The binder covered a strongly basic surface on a flavodoxin-like domain-containing protein from Chloroflexota. Loops rich in arginine and threonine made up most of this surface, together with a tryptophan and parts of the neighbouring helices and strands.

Target sequence: MIRVFIFYDTRTGNTGQMARAVAEGANSVEGVEVVLKKVRGGPEKLADADAIIVGSPTRNAQPSRAIKRFLSTLSNVSLQNKVGTAFGSYGWSGEAVEIVKQNLAGLGVRVVDEGVRIKKRPDAEGLARCRELGQTVAQSCSPGHS

Starting minibinder, 82 residues: NNMSPERQRYLYEETMDYAAEYVEYIERAEENGGEEVEADRPDREDLEDMLIDFEQVLSFAPDDEEVLEYYRYFKELYNSMQ

Predicted starting complex, target first:
């Protein structure tokens, strides 16, 4: 069983909608179990995950405070041999996705997708890209693919 | 005050735009039973982070009436939560 963990923060619902679409995409891959959680406190059982995907809105050119707090807790967990990426909505400049990807890579995660940034409320095309992201990450957990 | 005027303007404008969207989100969720998932509803931690943003804006714009109005709104909402 491949385990894909999706952690996110949201305040206006936009990143939450994206997170649910990412979960739908990952769940569409056979043999995948998705854990979807709005961040509160540190992660549980993350050592058991095959993939970690993190969603954050952008605030003041940064990930949200909740996501920054969450990332700070990951220094105590080995993320080597995990795959992942980031996603999020923005109103202005959208830096959170790249910053989160860099943080995950620094912790040993192999970043396997560019991520998805959506300005304001996701439309159907944006949510479809989120589902594709989830599928890509889940498929990257399988060692043989042809 | 360590923030340049340019950064102050950016934080002010982004925070005010975000606050307006957040009020609309809260009001929409209440009017229609919400189209939002229960897990995404604002909680005390979400409002605490919003109050921190407004406190930062108030540090360089302490007499701005619109900022004070949003701050009071979010403070009252925060205080009403368990």
């Amino acid at each position: 069983m491949i385990r894909v963990f999706i952690f996110y923060d949201t305040r206006t619902g936009n990143t939450g909608q994206m997170a649910r679409a990412v979960a739908e995409g990952a769940n569409s891959v056979e043999g995948v179990e998705v854990v979807l959680k709005k961040v509160r406190g540190g992660p549980e059982k993350l050592a058991d995950a095959d993939a970690i995907i993190v969603g954050s809105p952008t605030r003041n050119a940064q990930p949200s405070r909740a996501i920054k707090r969450f990332l700070s807790t990951l220094s105590n967990v080995s993320l080597q041999n995990k795959v992942g990426t980031a996603f999020g909505s923005y109103g202005w400049s959208g830096e959170a996705v790249e910053i989160v990807k860099q943080n995950l890579a620094g912790l040993g995660v192999r970043v396997v997708d560019e991520g998805v940034r959506i300005k304001k409320r996701p439309d159907a095309e944006g949510l479809a890209r989120c589902r594709e992201l989830g599928q890509t990450v889940a498929q990257s957990c399988s060692p043989g693919h042809s | 005050n360590n923030m340049s005027p340019e950064r102050q303007r950016y934080l002010y404008e982004e925070t005010m735009d975000y606050a307006a969207e957040y009020v609309e989100y809260i009001e929409r969720a209440e009017e229609n039973g919400g189209e939002e998932v229960e897990a995404d509803r604002p909680d005390r931690e979400d409002l605490e982070d919003m109050l921190i943003d407004f406190e930062q804006v108030l540090s360089f714009a302490p007499d701005d009436e619109e900022v004070l109005e949003y701050y009071r709104y979010f403070k009252e909402l925060y205080n009403s939560m368990q």

The binder's first helix lay along target R11, T12, R59, N60 and W92. A connecting loop passed target Y8 and R20, and the second helix faced target K38, R40, R65 and R69. Nothing was measured at the bench, and all structures and changes in binding were model predictions. Each mutant was made from the running best and compared with it. Mutations always refer to binder residues.

D17N + E21K + D49E sent computed binding sharply down, and the starting design remained the running best. In the first helix, D17 had formed a salt bridge with target K120, and E21 had hydrogen-bonded to target N14. In the second, D49 had paired with target R69. The mutant could not be placed reliably on the target. Removing two negative charges and adding a positive one probably suited this basic surface poorly, but no single mutation could be blamed.

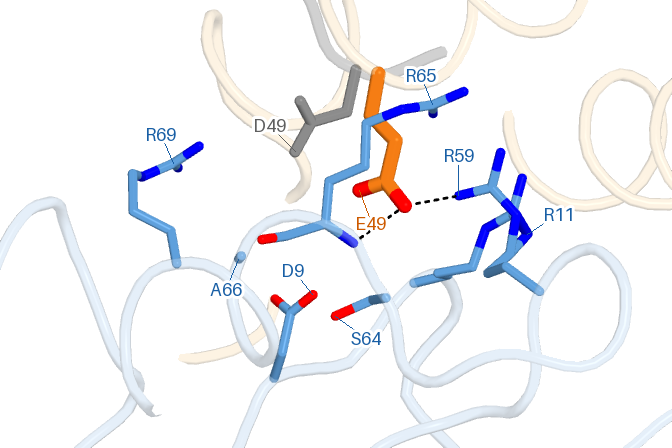
D49E near target R11, R65 and R69, with the old side chain in gray, the new one in orange and target residues in blue. Dashes in these pictures mark polar contacts in a single prediction; the discussion ignores those that don't recur across predictions.

A39P, in the connecting loop, scored about level and was not kept. Alanine had only grazed target Y8 and K38, and proline grazed target R20 instead, while binder V37 lost its packing on that arginine. The loop apparently tolerated a more rigid residue without profiting from it.

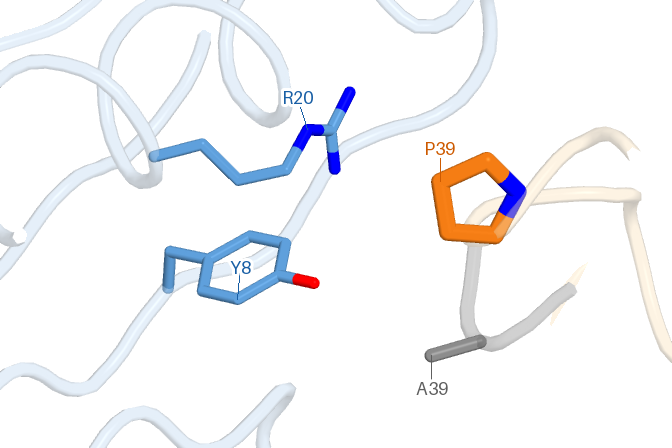
A39P with target Y8 and R20.

Y18E + Y25F + A39P was superior by the score and became the running best. Y18, in the first helix, had rested on target T12 and R59, whereas glutamate packed against target R11 and formed a salt bridge with it. F25 kept the tyrosine's contacts with target R11, T12 and G13, so the hydroxyl seemed dispensable. P39 now packed on target R20, and binder M50 reached target R11. Since A39P alone had been neutral, the helix mutations were the likelier contributors, though neither was isolated.

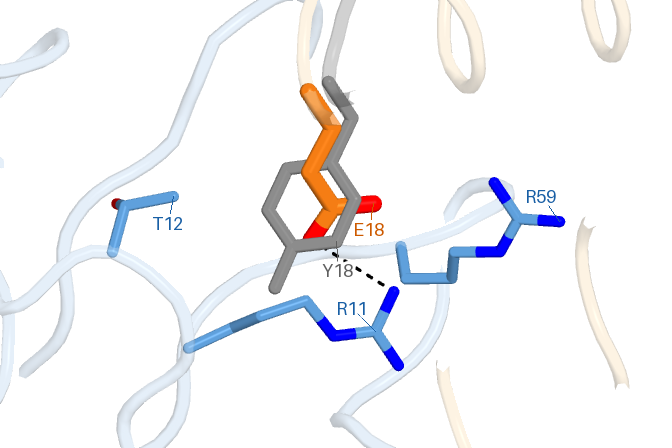
Y18E with target R11, T12 and R59.

With D49P, computed binding fell steeply. The aspartate had bridged to target R69, packed on target R65 and shared a backbone hydrogen bond with it. Proline only brushed target R11 and R65, and several first-helix contacts disappeared too. Proline has neither a charge nor an amide hydrogen, so it probably both cost the ion pair and distorted the second helix.

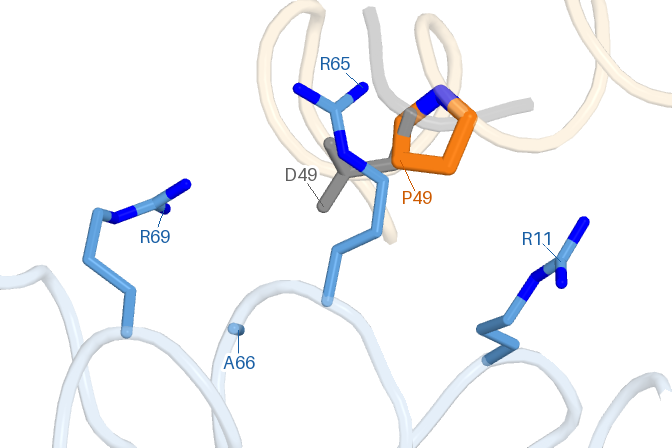
D49P with target R11, R65 and R69.

F25D + D53Y was far inferior by the score. F25 had covered the target loop from R11 to G13, and D53, in the second helix, had formed salt bridges with target R11, R59 and R65. No dependable binding arrangement was predicted for the mutant. Losing either the ring or the acid within the arginine cluster could have been responsible.

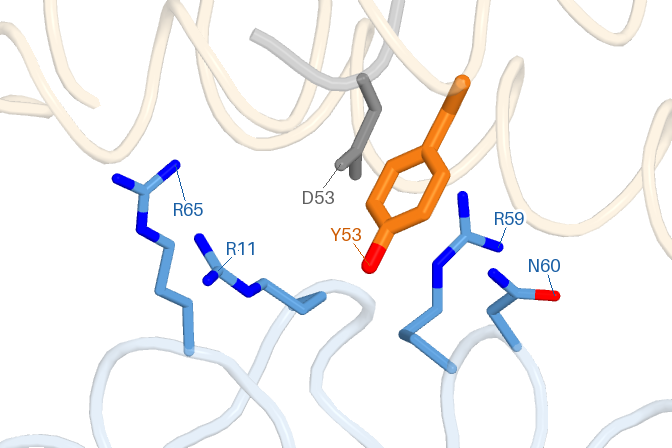
D53Y with target R11, R59, N60 and R65.

Computed binding also dropped a long way for R7N + F25L + D46E. Near the start of the first helix, N7 lost the arginine's hydrogen bond to target N60. L25 reached only target T12. In the second helix, E46 kept the salt bridge to target K38 and touched target T10, but lost target R40 and remained near the like charge of target D9. Binder D40 also let go of target Y8 and T10. The cost could not be divided among the three mutations.

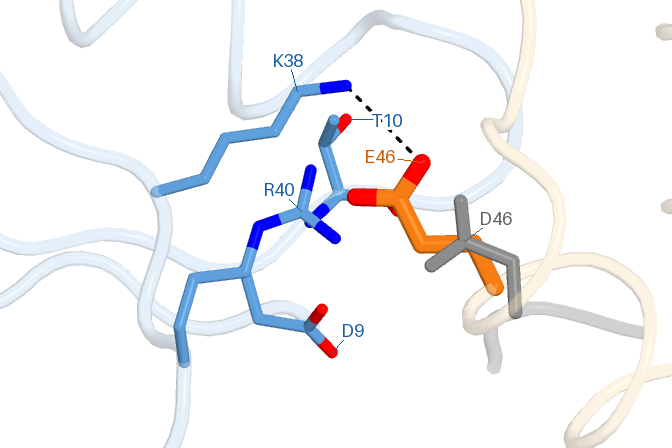
D46E with target D9, T10, K38 and R40.

E13N left the score essentially unchanged and was not carried forward. Asparagine packed on target W92 as glutamate had, although binder M50 lost its contact with target R11. This first-helix position did not appear to need a charge.

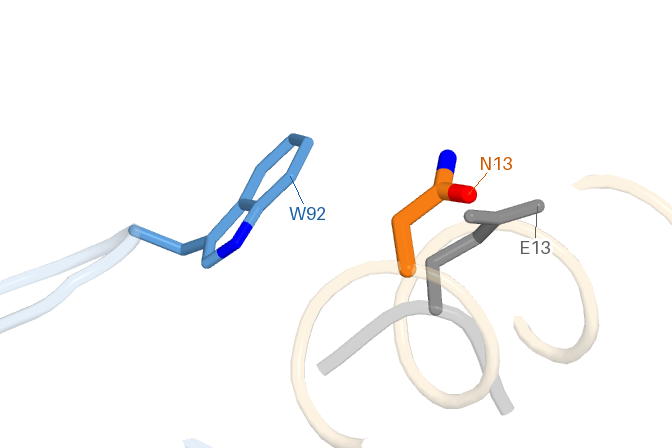
E13N beside target W92.

D17F took computed binding down. In the running best, the aspartate made only glancing contact with target W92. Phenylalanine packed on target K120, but binder E21, one helical turn away, lost its hydrogen bonds to target T12 and N14. The bulky ring may have shifted the helix enough to cost more than it added.

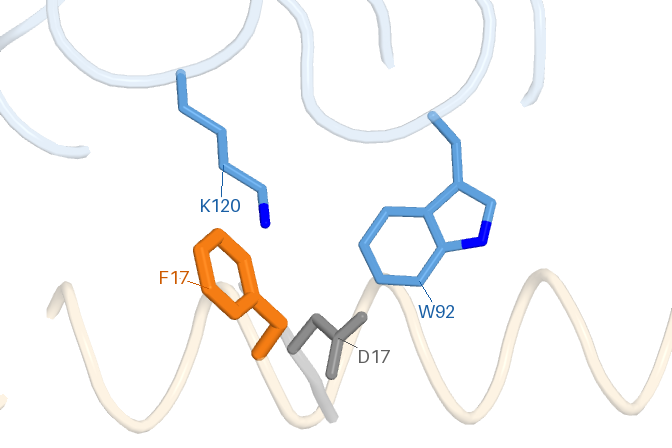
D17F with target W92 and K120.

F25T proved inferior by the score. Threonine made no lasting contact where the ring had covered target R11, T12 and G13. The first helix gained some contacts, including a salt bridge from E21 to target R121, and lost others at target T12, R59 and N60. Glycine leaves the target's backbone exposed to a flat ring, and threonine was probably too short to reach it.

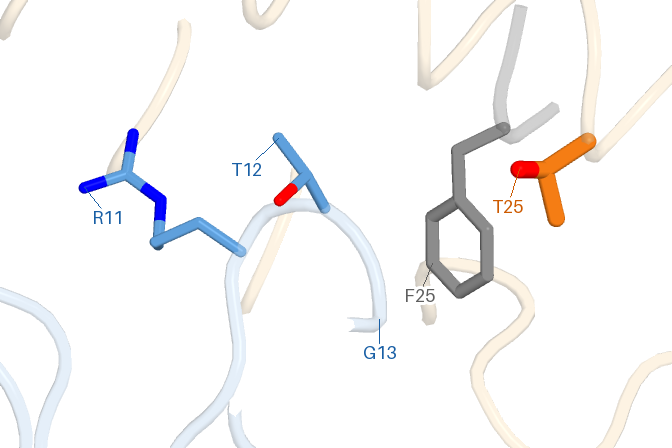
F25T with target R11, T12 and G13.

For E14Q, computed binding went down. The glutamate, in the first helix, had packed on target R59 and W92 and formed a salt bridge with the arginine. Glutamine kept the hydrogen bond to the backbone of target N60 and added one to that of target T58, but lost the salt bridge and the tryptophan contact. Binder F25 also slipped off target R11 and G13. The two side chains are nearly the same shape, which suggested that the charge mattered.

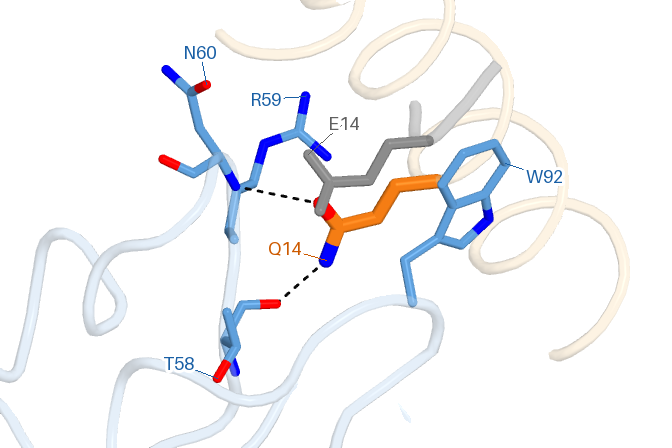
E14Q with target T58, R59, N60 and W92.

The D49V mutant was inferior by the score. Like proline, valine scarcely reached target R11 and R65 and offered nothing to target R69, and binder M50 came away from target R11. Both results pointed to a need for an acid here. The milder decline was consistent with valine disturbing a helix less than proline does.

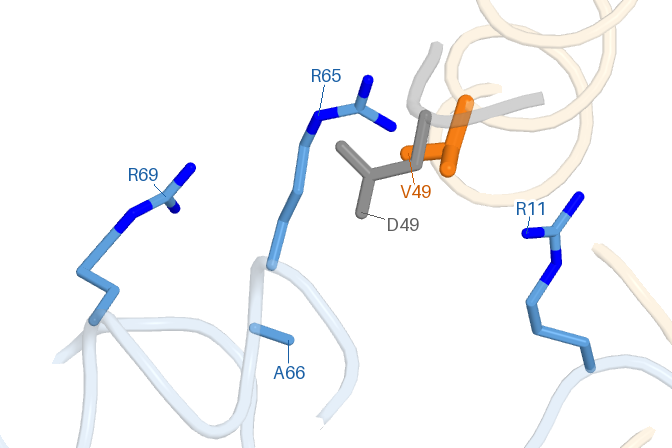
D49V with target R11, R65 and R69.

D43W brought a large fall in computed binding. This loop aspartate had formed a salt bridge with target R40, and tryptophan merely packed against the same arginine. Farther away, binder E21 lost its hydrogen bond to target T12, and F25 lost target R11 and G13. The ring seemed a poor substitute for the ion pair, and its bulk may have changed how the whole binder sat.

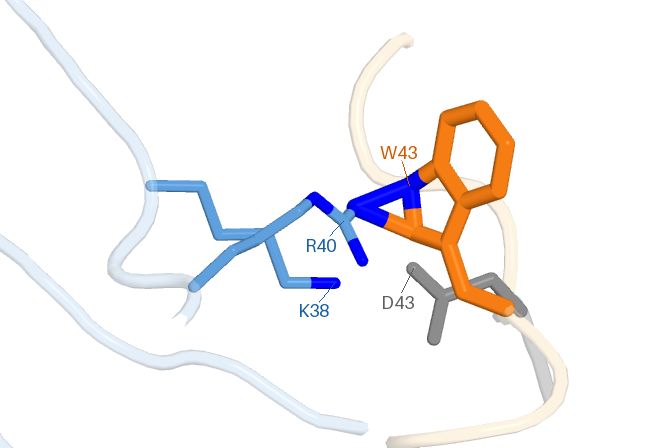
D43W with target K38 and R40.

R7I lowered computed binding. Isoleucine could not replace the arginine's hydrogen bond to target N60 and found no stable contact of its own. The first helix also lost contacts with target G13, N14 and W92. Asparagine had likewise failed to reach the target from here, so a long hydrogen-bond donor probably helped hold this end of the helix.

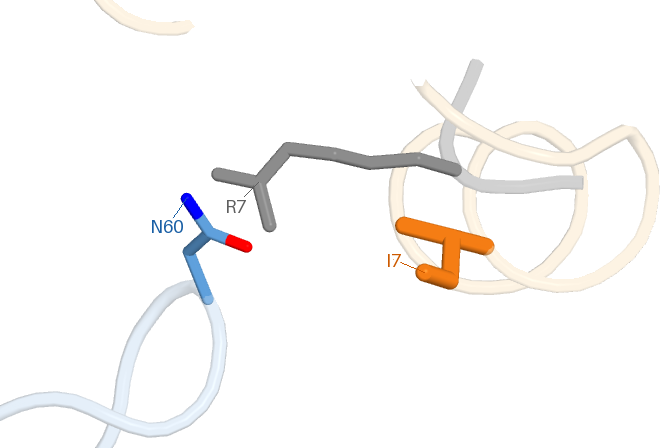
R7I beside target N60.

By the score, D40N + D49T was greatly inferior. D40, in the loop, had hydrogen-bonded to target Y8, packed on target Y8 and T10, and paired with target R20. D49 had engaged target R65 and R69. With both acids neutralized, the model settled on no trustworthy complex. This fitted the earlier results at position 49 but left the separate cost of D40N unknown.

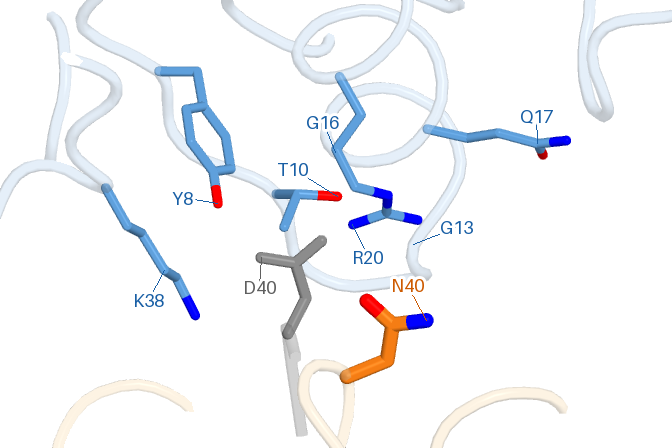
D40N with target Y8, T10, R20 and K38.

Y22F raised computed binding and was adopted as the running best. The tyrosine, in the first helix, had packed on target R11 and T12, and phenylalanine kept only the arginine contact. No new contact explained the gain. Possibly the ring did the useful work and the hydroxyl was costly to bury without a partner.

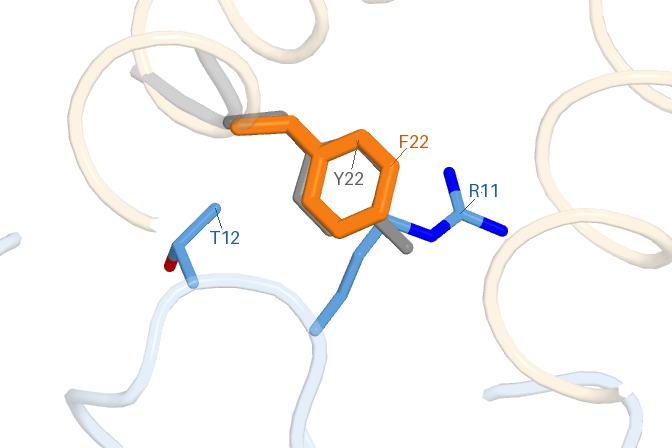
Y22F with target R11 and T12.

E48A made no appreciable difference to the score, so the running best stood. Neither residue at this second-helix position held a steady contact with the target, although neighbouring binder D49 gained packing on target R65. Negative charge apparently counted for little where it had no partner.

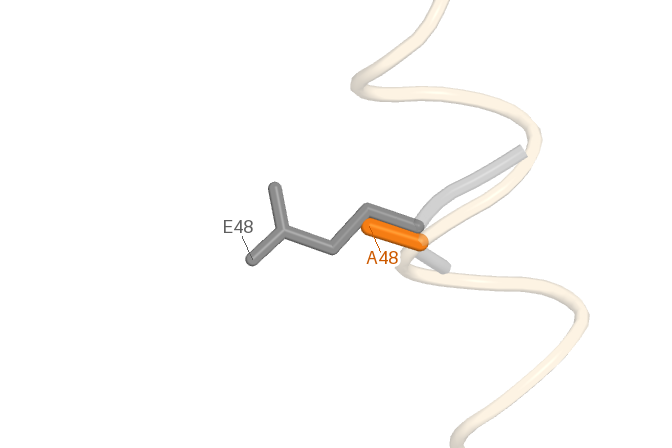
E48A, with no target residue close enough to be drawn.

F25M + R28K + P39D was markedly inferior by the score. Methionine, like leucine before it, reached only target T12. In the first helix, K28 no longer sat near the like charge of target R121 but made no steady contact. D39 gave up the proline's packing on target R20, and binder D40 lost its packing on target Y8. Loss of the ring was a plausible cause, given F25T, though the other mutations may have contributed.

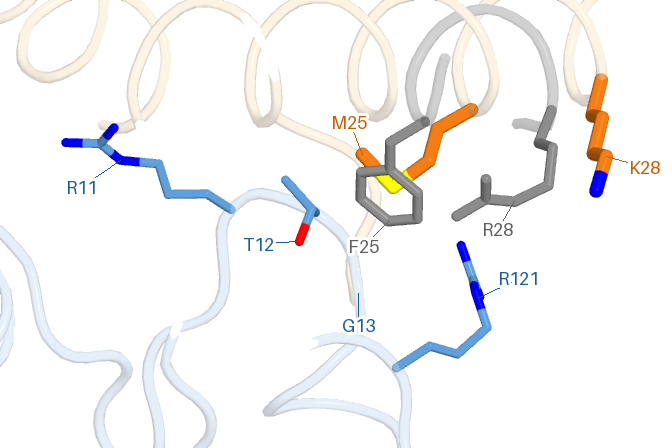
F25M and R28K with target R11, T12, G13 and R121.

With Y12L + F54L, computed binding went up, and the mutant became the running best. Neither position, one in each helix, made steady contact with the target before or after. Elsewhere, binder E18 moved its packing from target R11 to R59, and binder D49 traded its salt bridge with target R69 for one with target R11. The bridge from binder D17 to target K120 was lost. The leucines may have altered how the helices fitted together, but the contacts did not establish this or separate the two mutations.

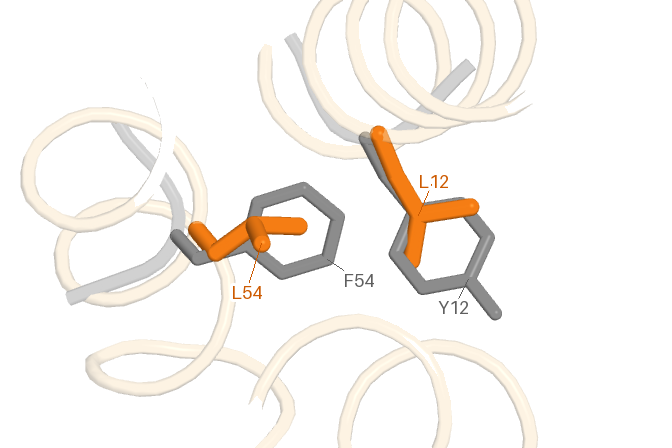
Y12L and F54L, with no target residue close enough to be drawn.

The best design overall carried Y12L + Y18E + Y22F + Y25F + A39P + F54L. It was far superior to the start by the score, and its interface was predicted with confidence.

Final sequence: NNMSPERQRYLLEETMDEAAEFVEFIERAEENGGEEVEPDRPDREDLEDMLIDLEQVLSFAPDDEEVLEYYRYFKELYNSMQ

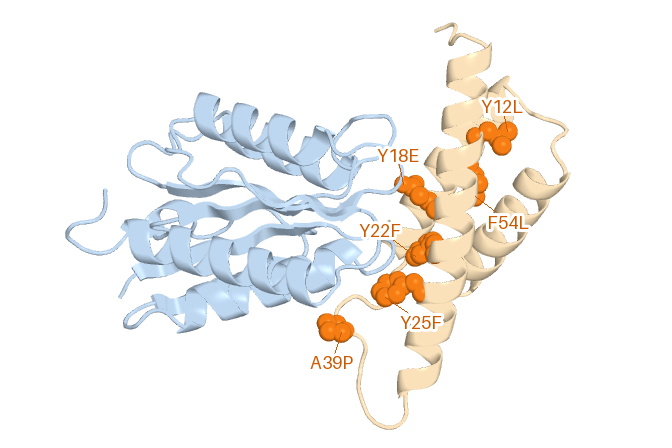
The final complex, with the target in pale blue, the binder in pale orange and side chains that differ from the start as orange spheres.

On this target, the predictions favored acids placed directly against basic side chains. Binder E18, D49 and D53 served the cluster of target R11, R59 and R65, with binder E14 packed between target R59 and W92. Binder D40, D43, E45 and D46 met target R20, K38, R40 and R69. Single mutations supported the acids at binder positions 14, 43 and 49, while the case for the others rested on contacts and combined mutants.

The predictions also favored phenylalanine at binder position 22 against target R11, an aromatic ring at 25 over target R11 to G13, and a long donor at 7 for target N60. Binder E21 supplied hydrogen bonds to target T12 and N14. Binder positions 13 and 48 each tolerated a neutral replacement, and leucines at 12 and 54 were favored as a pair without touching the target. The changes to avoid, by these predictions, were neutralizing the acids at 14, 43 or 49, putting large rings at 17 or 43, giving up the ring at 25, and placing proline at 49 in the second helix.